Sequence edits to a minibinder for a Eubacterium ANTAR domain-containing protein

The target was an ANTAR domain-containing protein from Eubacterium, possibly a single domain of it: MNDVNVFIAFSKKETALAIAKMVISSGYRVASVSTNIVDTIHNVSYYKDGVIICDCGKNGAYLKEAIYDLSDSFSVVVIGNREQLAGYSGDRIFKLAVPLKKNDLMCSLDMLSTVESSYMPTINSKNDDELKMIDRAKRVLIDVYSMTESQAHRYMQKKSMDTGRKMADIARIIIET

The starting design was a minibinder of 67 residues: NPDEENLTFKSLFYRDEILYVTFENTKTGEEITREFPVPEEELPPFDFSLLEYLLKKEQEKEAAANQ

The two are predicted to dock like this:
């Protein structure tokens, strides 16, 4: 069971409920579903951490300003088309393009699940082919999924720890998908 | 039927073993919030069918009140 609490804010109620269904079916807890980001910001104040998933437009515009008032423990996933997403940046803001694929959302949520960074070990690979594969997988996460290098590194470490697989095996899966 | 229902879903929020479901009356702008006690062990994982059920029940209640 994943412990991250997810807060969903989409202007269209049908979309908000569809995102909630996708998140729940992936094993995450949904603490809030709202059509208005202002309601969502109020709701997150009762929690210590979590992930906010929202559309662009009024919700996204409000969140650009409001994110600095939120605890550093909250992260944001904004969903929209490429033109809309171009206006978003920051280490706490993750971008997902429409049409939304379930795997892309799961990748973002997996990375944003809480894991102590001091607990994640640095891998030591004695095999140059494994290091090359790991570097290529990081580039895919950066170039295709709009992660920073530290986000990509953390994602792979968390996935390796959660699955018991070596970093090279995680890298192979990322490259081949 | 959304055209016969003046209520539309606005928000769902869970805190302290209470599920808050808010609807908005599209003609008046009034918000209606209903509270459901839901123990945490019964909620996770949050079930999409529960959300659909609650929305449908509130729409049916509004429709019946207008007959």
């Amino acid at each position: 069971m994943n412990d991250v609490n997810v807060f969903i804010a989409f202007s269209k109620k049908e979309t908000a409920l569809a995102i909630a269904k996708m998140v729940i079916s992936s094993g995450y807890r949904v603490a809030s579903v709202s059509t208005n980001i202002v309601d969502t910001i109020h709701n997150v104040s009762y929690y210590k951490d979590g992930v906010i998933i929202c559309d662009c437009g009024k919700n996204g515009a409000y969140l650009k300003e409001a994110i600095y008032d939120l605890s550093d423990s909250f992260s944001v996933v904004v969903i929209g088309n490429r033109e809309q997403l171009a206006g978003y940046s920051g280490d706490r803001i993750f971008k997902l393009a429409v049409p939304l694929k379930k795997n892309d959302l799961m990748c973002s949520l997996d990375m944003l699940s809480t894991v102590e960074s001091s607990y994640m070990p640095t891998i030591n690979s004695k095999n140059d082919d494994e290091l090359k594969m790991i570097d290529r997988a990081k580039r895919v996460l950066i170039d295709v999924y709009s992660m920073t290098e530290s986000q990509a590194h953390r994602y792979m470490q968390k996935k390796s720890m959660d699955t018991g697989r070596k970093m090279a095996d995680i890298a192979r899966i990322i490259i081949e998908t | 039927n959304p055209d016969e229902e003046n209520l539309t879903f606005k928000s769902l929020f869970y805190r302290d073993e209470i599920l808050y479901v808010t609807f908005e009356n599209t003609k008046t702008g009034e918000e209606i919030t209903r509270e459901f006690p839901v123990p945490e062990e019964e909620l996770p994982p949050f079930d999409f069918s529960l959300l659909e059920y609650l929305l449908k029940k509130e729409q049916e209640k509004e429709a019946a009140a207008n007959q």

All structures and binding outcomes here were predicted by computer, and none was measured.

Round 1 changed serine 11, in the binder's first strand, to tryptophan, and the variant was predicted to bind worse than its parent, the starting design. Ser11 had rested against Ser34 on a target strand. With tryptophan, the binder could not be placed reliably, leaving no new contacts to compare. The bulky ring may simply have lacked room. The edit was dropped.

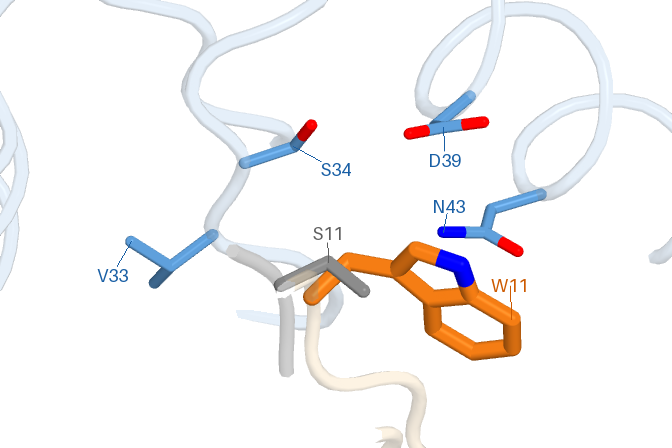
Serine 11 to tryptophan, with the old side chain in gray, the new one in orange, and target Val33, Ser34, Asp39 and Asn43 in blue. Throughout, dashed lines are the polar contacts of just the one model drawn; the text follows the consensus of the predictions, so the two can differ.

Round 2 changed phenylalanine 48, in the binder's second helix, to aspartate. It came out far ahead in the prediction. Phe48 had lain against target Leu17 and Lys21, whereas Asp48 only grazed target Lys13 and Leu17. The gains appeared along the binder's first strand: Ser11 met target Asp39 and hydrogen-bonded to target Asn43, and Phe13 reached target Ser32, although Tyr14 lost a backbone hydrogen bond to target Tyr47. Removing the ring may have let the strand settle more favorably, and a negative charge plausibly suited the nearby lysine. This variant became the parent.

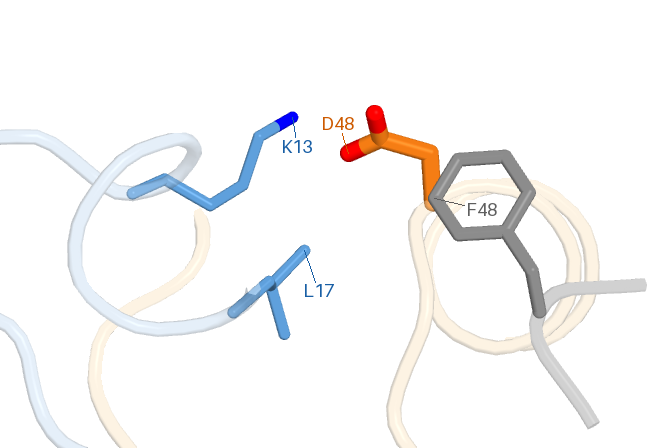
Phenylalanine 48 to aspartate beside target Lys13 and Leu17, with the old binder overlaid on the new pose.

In round 3, phenylalanine 13 to arginine, in the first strand, was predicted to bind worse than the new parent. Phe13 had contacted target Ser32, Asn43, Tyr46 and Tyr47, and arginine kept the first two but lost both tyrosines. Binder Ser11 also lost its hydrogen bonds to target Ser34 and Asn43 and its contact with Asp39. A flexible, charged side chain was probably a poor substitute for a ring in this aromatic patch, and Phe13 stayed.

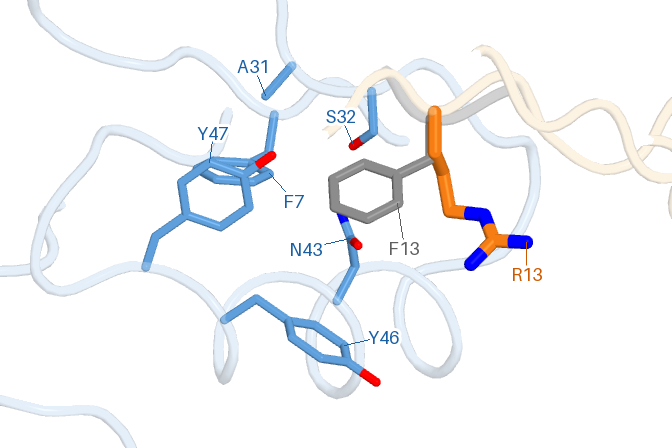
Phenylalanine 13 to arginine among target Phe7, Ala31, Ser32, Asn43, Tyr46 and Tyr47.

Round 4 paired two first-strand edits, phenylalanine 9 to histidine and leucine 12 to asparagine, and fell far behind in the prediction. In the parent, Phe9 leaned on target Lys13 and Thr35, while Leu12 hydrogen-bonded to target Val33, backbone to backbone. The variant gave no trustworthy bound arrangement. Making two hydrophobic positions more polar may have unsettled the strand, but the effects of the edits could not be separated. Neither was kept.

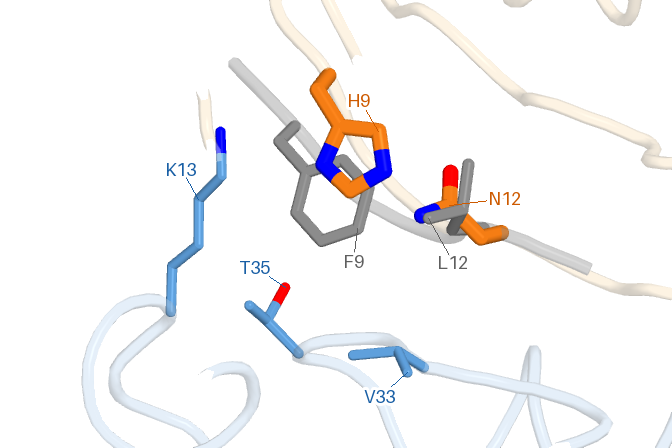
Phenylalanine 9 to histidine and leucine 12 to asparagine, with target Lys13, Val33 and Thr35.

Round 5 tried phenylalanine 9 to methionine alone, and predicted binding was much worse. Methionine still touched target Lys13 but no longer Thr35, and binder Arg15 lost contact with target Tyr47. A new salt bridge from binder Lys10 to target Asp39 did not compensate, nor did the return of the bond from binder Tyr14 to target Tyr47. Since methionine is also hydrophobic, the result suggested that the ring's flat, rigid shape mattered. The parent kept Phe9.

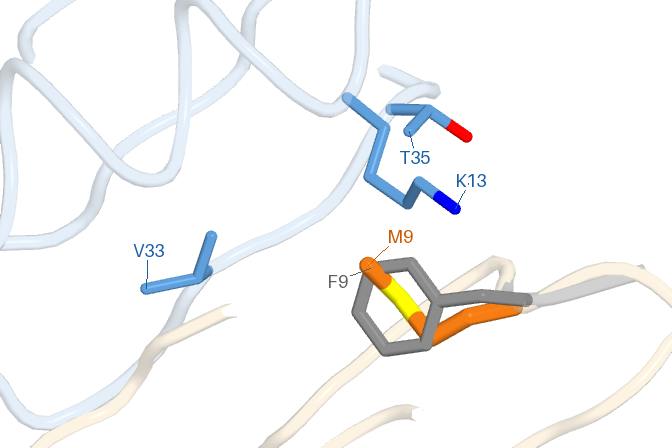
Phenylalanine 9 to methionine near target Lys13, Val33 and Thr35, with the old binder overlaid on the new pose.

Round 6 combined leucine 12 to isoleucine with phenylalanine 46 to methionine, the latter in a binder loop. The pair came out far behind in the prediction. Ile12 preserved the backbone pairing with target Val33 and added a backbone hydrogen bond to Ser32. Where Phe46 had covered target Val30 and Val33, Met46 touched Val30 and Ala31. Among other shifts, binder Phe9 gained target Val33, while binder Ser11 and Arg15 lost target Asp39 and Tyr47, respectively. This mixture singled out neither edit as the cause, and both were discarded.

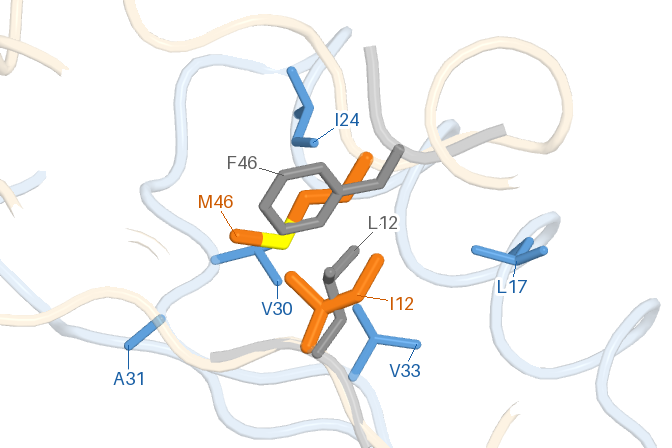
Leucine 12 to isoleucine and phenylalanine 46 to methionine, with target Leu17, Ile24, Val30, Ala31 and Val33.

In round 7, glutamate 31 to glutamine, in the binder's third strand, left predicted binding about the same. Glu31 had sat close to target Asp39, placing two negative charges together, and the neutral glutamine made only glancing contact there. Binder Tyr14 regained its bond to target Tyr47, and binder Phe13 lost target Ser32. Relieving the apparent repulsion brought no net benefit, so the parent stood.

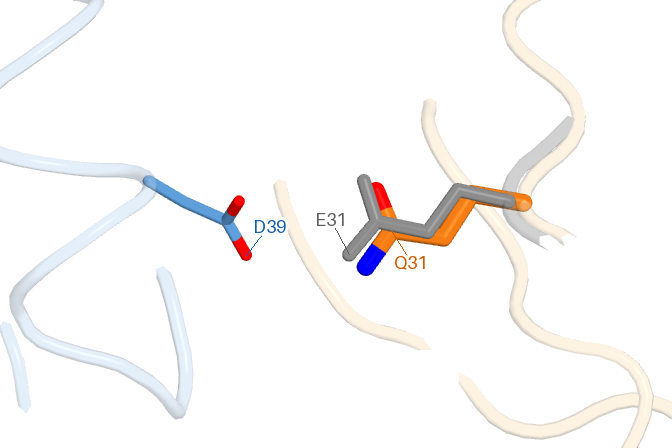
Glutamate 31 to glutamine beside target Asp39.

Round 8 changed the same glutamate 31 to lysine, which came out roughly level with the parent in the prediction. Lys31 turned the like-charge pairing with target Asp39 into a salt bridge, yet that apparent improvement did not show in the outcome. Perhaps water screened these charges, which would fit the similar results for negative, neutral and positive side chains. Glu31 remained.

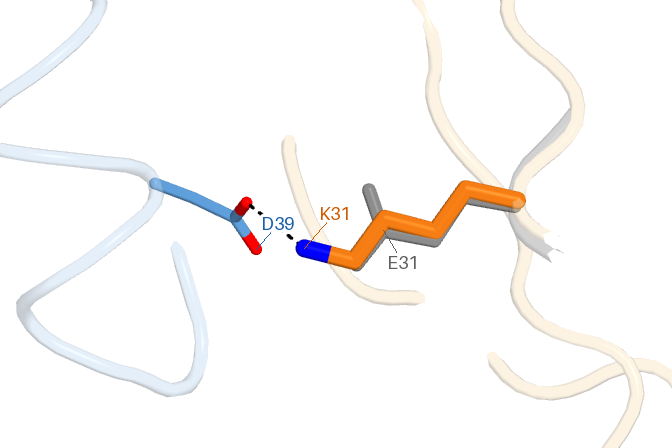
Glutamate 31 to lysine beside target Asp39.

Round 9 made two edits, phenylalanine 13 to leucine and phenylalanine 46 to methionine, and the variant was predicted to bind far worse. Leu13 held on to target Asn43 and Tyr46 but lost Ser32 and Tyr47. Met46 retained target Val30 but lost Val33. Both replacements were hydrophobic, but each reached less of the target than the ring it replaced. Either or both could have caused the decline, and neither was carried forward.

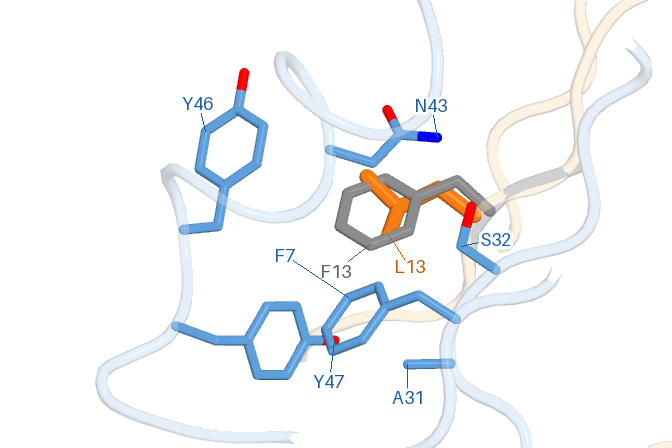
Phenylalanine 13 to leucine among target Phe7, Ala31, Ser32, Asn43, Tyr46 and Tyr47.

In round 10, leucine 51 to tryptophan, in the second helix, put the design far behind in the prediction. Both side chains lay against target Lys13 and Leu17. The variant even added a salt bridge from binder Lys10 to target Asp39, and contacts from binder Leu12 and Phe46 to target Val33 and Ile24, respectively. The contacts did not explain the loss, although crowding by the large ring was one possibility. The edit was set aside.

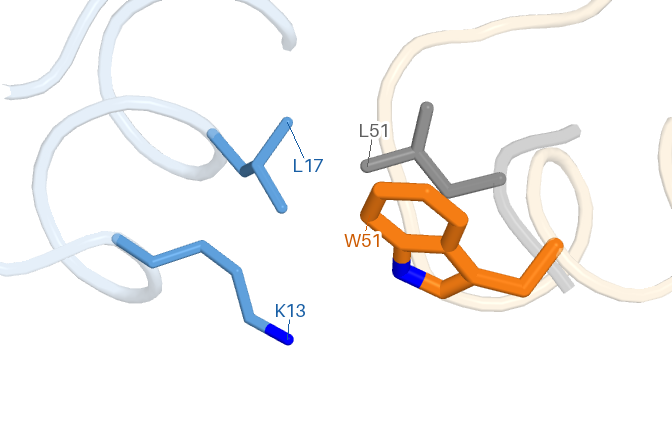
Leucine 51 to tryptophan beside target Lys13 and Leu17, with the old binder overlaid on the new pose.

Round 11 changed leucine 12 to valine by itself, and this was predicted to bind much worse. Val12 kept the backbone pairing with target Val33, nestled against that residue, and added a backbone hydrogen bond to target Ser32. Binder Tyr14 recovered its bond to target Tyr47, while binder Phe13 lost target Ser32. These changes hardly accounted for so large a drop. Valine is shorter than leucine and branches closer to the backbone, so it may have supported the strand differently. Leu12 stayed.

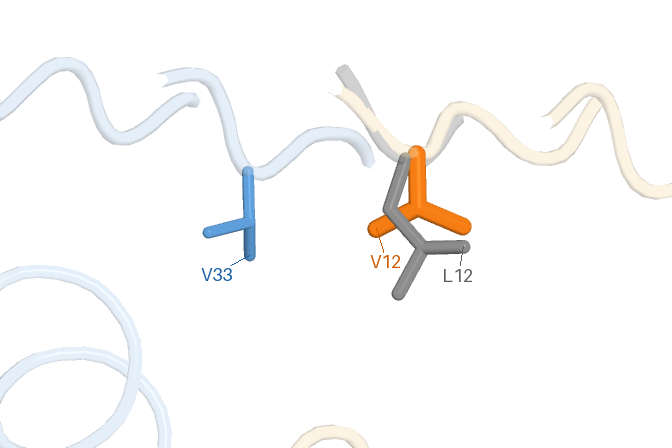
Leucine 12 to valine beside target Val33.

Round 12 joined leucine 12 to serine with arginine 15 to glutamine, both in the first strand. The prediction placed the variant far behind the parent. Leu12 had paired with target Val33, and Arg15 had lain against target Tyr46 and Tyr47, but the edited binder's position was too uncertain to read contacts from. The result fitted a preference for leucine at position 12, though losing the arginine could also have contributed. The parent was unchanged.

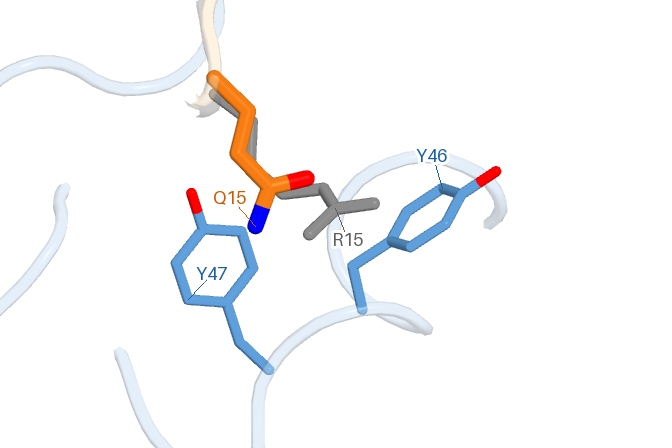
Arginine 15 to glutamine near target Tyr46 and Tyr47, with the variant overlaid on the parent's pose.

In round 13, lysine 10 to arginine, also in the first strand, was predicted to bind better. Arg10 kept the backbone-to-backbone hydrogen bond that lysine had made with target Thr35 and added a salt bridge to target Asp39. Both residues are positive, but arginine's longer reach and flat guanidinium group may have engaged the carboxylate more easily without disturbing neighboring contacts. The design carrying Arg10 and Asp48 became the parent.

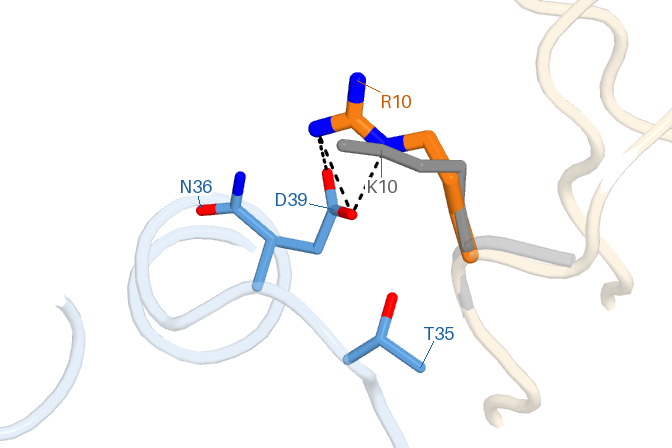
Lysine 10 to arginine with target Thr35, Asn36 and Asp39.

Round 14 changed tyrosine 14 to arginine and arginine 15 to glutamate, further along that strand. Together they came out far behind in the prediction. Arg14 preserved the backbone pairing with target Ala31 and gained a backbone hydrogen bond to Tyr47. Glu15 kept target Tyr46 but lost Tyr47, instead touching and hydrogen-bonding to target His153. Despite some gains elsewhere, binder Ser11 lost its bond to target Asn43, and binder Phe46 traded target Val30 for Leu17. The altered charges may have shifted the binder's seating, though neither edit could be blamed alone. Both were dropped.

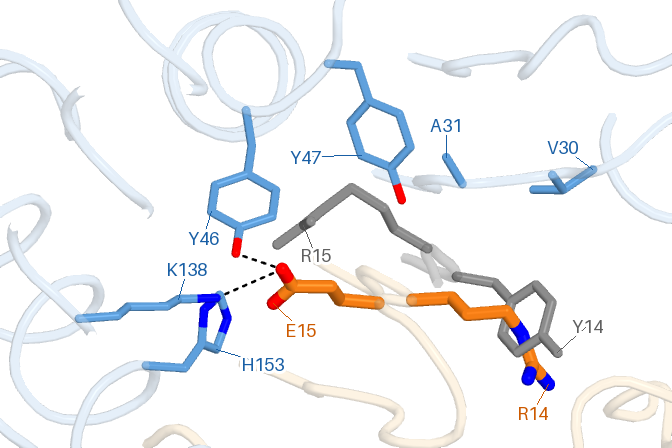
Tyrosine 14 to arginine and arginine 15 to glutamate near target Val30, Ala31, Tyr46, Tyr47, Lys138 and His153, with the old binder overlaid on the new pose.

Round 15 combined phenylalanine 36 to tyrosine, in the third strand, with leucine 51 to isoleucine, in the second helix. This variant came out ahead in the prediction. Position 36 had no lasting contact with the target before or after, and Ile51 met target Lys13 and Leu17 as leucine had. However, binder Asp48 now formed a salt bridge with Lys13 and rested on Leu17, and binder Arg10 gained contact with target Asn36. A subtle repacking may have seated the helix better, through either edit or both. Both entered the parent.

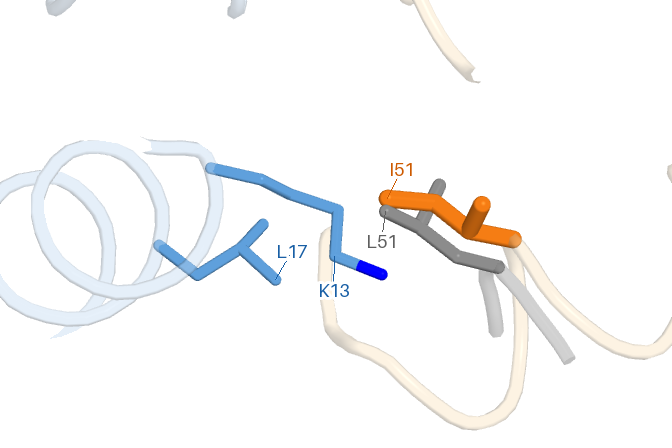
Leucine 51 to isoleucine beside target Lys13 and Leu17.

In round 16, glutamate 62 to alanine, further along the second helix, made no appreciable difference to predicted binding. Neither side chain consistently reached the target, which probably explained why removing the charge mattered so little. The edit was not adopted.

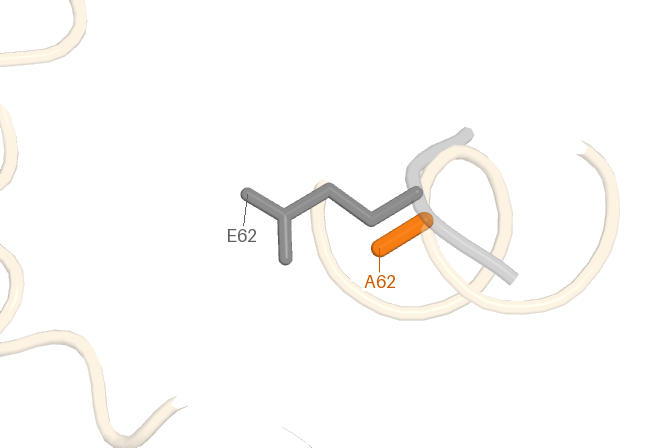
Glutamate 62 to alanine, with no target residue near enough to be drawn.

The best design overall came from round 15 and was predicted to bind far better than the start, with a confidently modelled interface. It carried lysine 10 to arginine, phenylalanine 36 to tyrosine, phenylalanine 48 to aspartate and leucine 51 to isoleucine.

Its sequence was: NPDEENLTFRSLFYRDEILYVTFENTKTGEEITREYPVPEEELPPFDDSLIEYLLKKEQEKEAAANQ

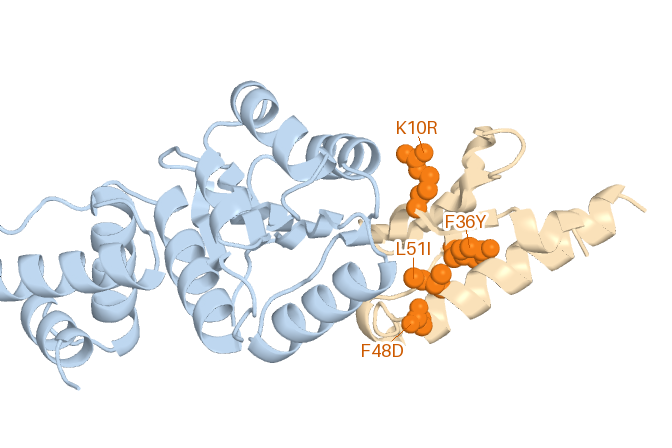
The whole final complex, with the target in pale blue, the binder in pale orange, and side chains that differ from the start as orange spheres.

The predictions favored a binder whose first strand ran alongside the target's, with binder residues 10, 12 and 14 bonded backbone to backbone with target Thr35, Val33 and Ala31. Along that strand they favored an aromatic Phe9 against target Lys13 and Thr35, a positive Arg10 reaching target Asp39, and a small, polar Ser11 bonding to target Ser34 and Asn43. Leucine was preferred at position 12, and the target's Tyr46 and Tyr47 were best met by the ring of binder Phe13 together with Arg15, although the arginine was never edited alone.

Beyond the strand, the favored design faced target Lys13 and Leu17 with a small, acidic Asp48 and a medium-sized, aliphatic Ile51. It retained Phe46, edited only in pairs, over target Val30 and Val33, and an untested salt bridge from binder Glu40 to target Arg29. Charge at binder positions 31 and 62 mattered little. The predictions argued against tryptophan at 11 or 51, against restoring phenylalanine at 48, and against trading Phe9, Leu12 or Phe13 for any of the replacements tried, even when new hydrogen bonds or salt bridges came with the exchange.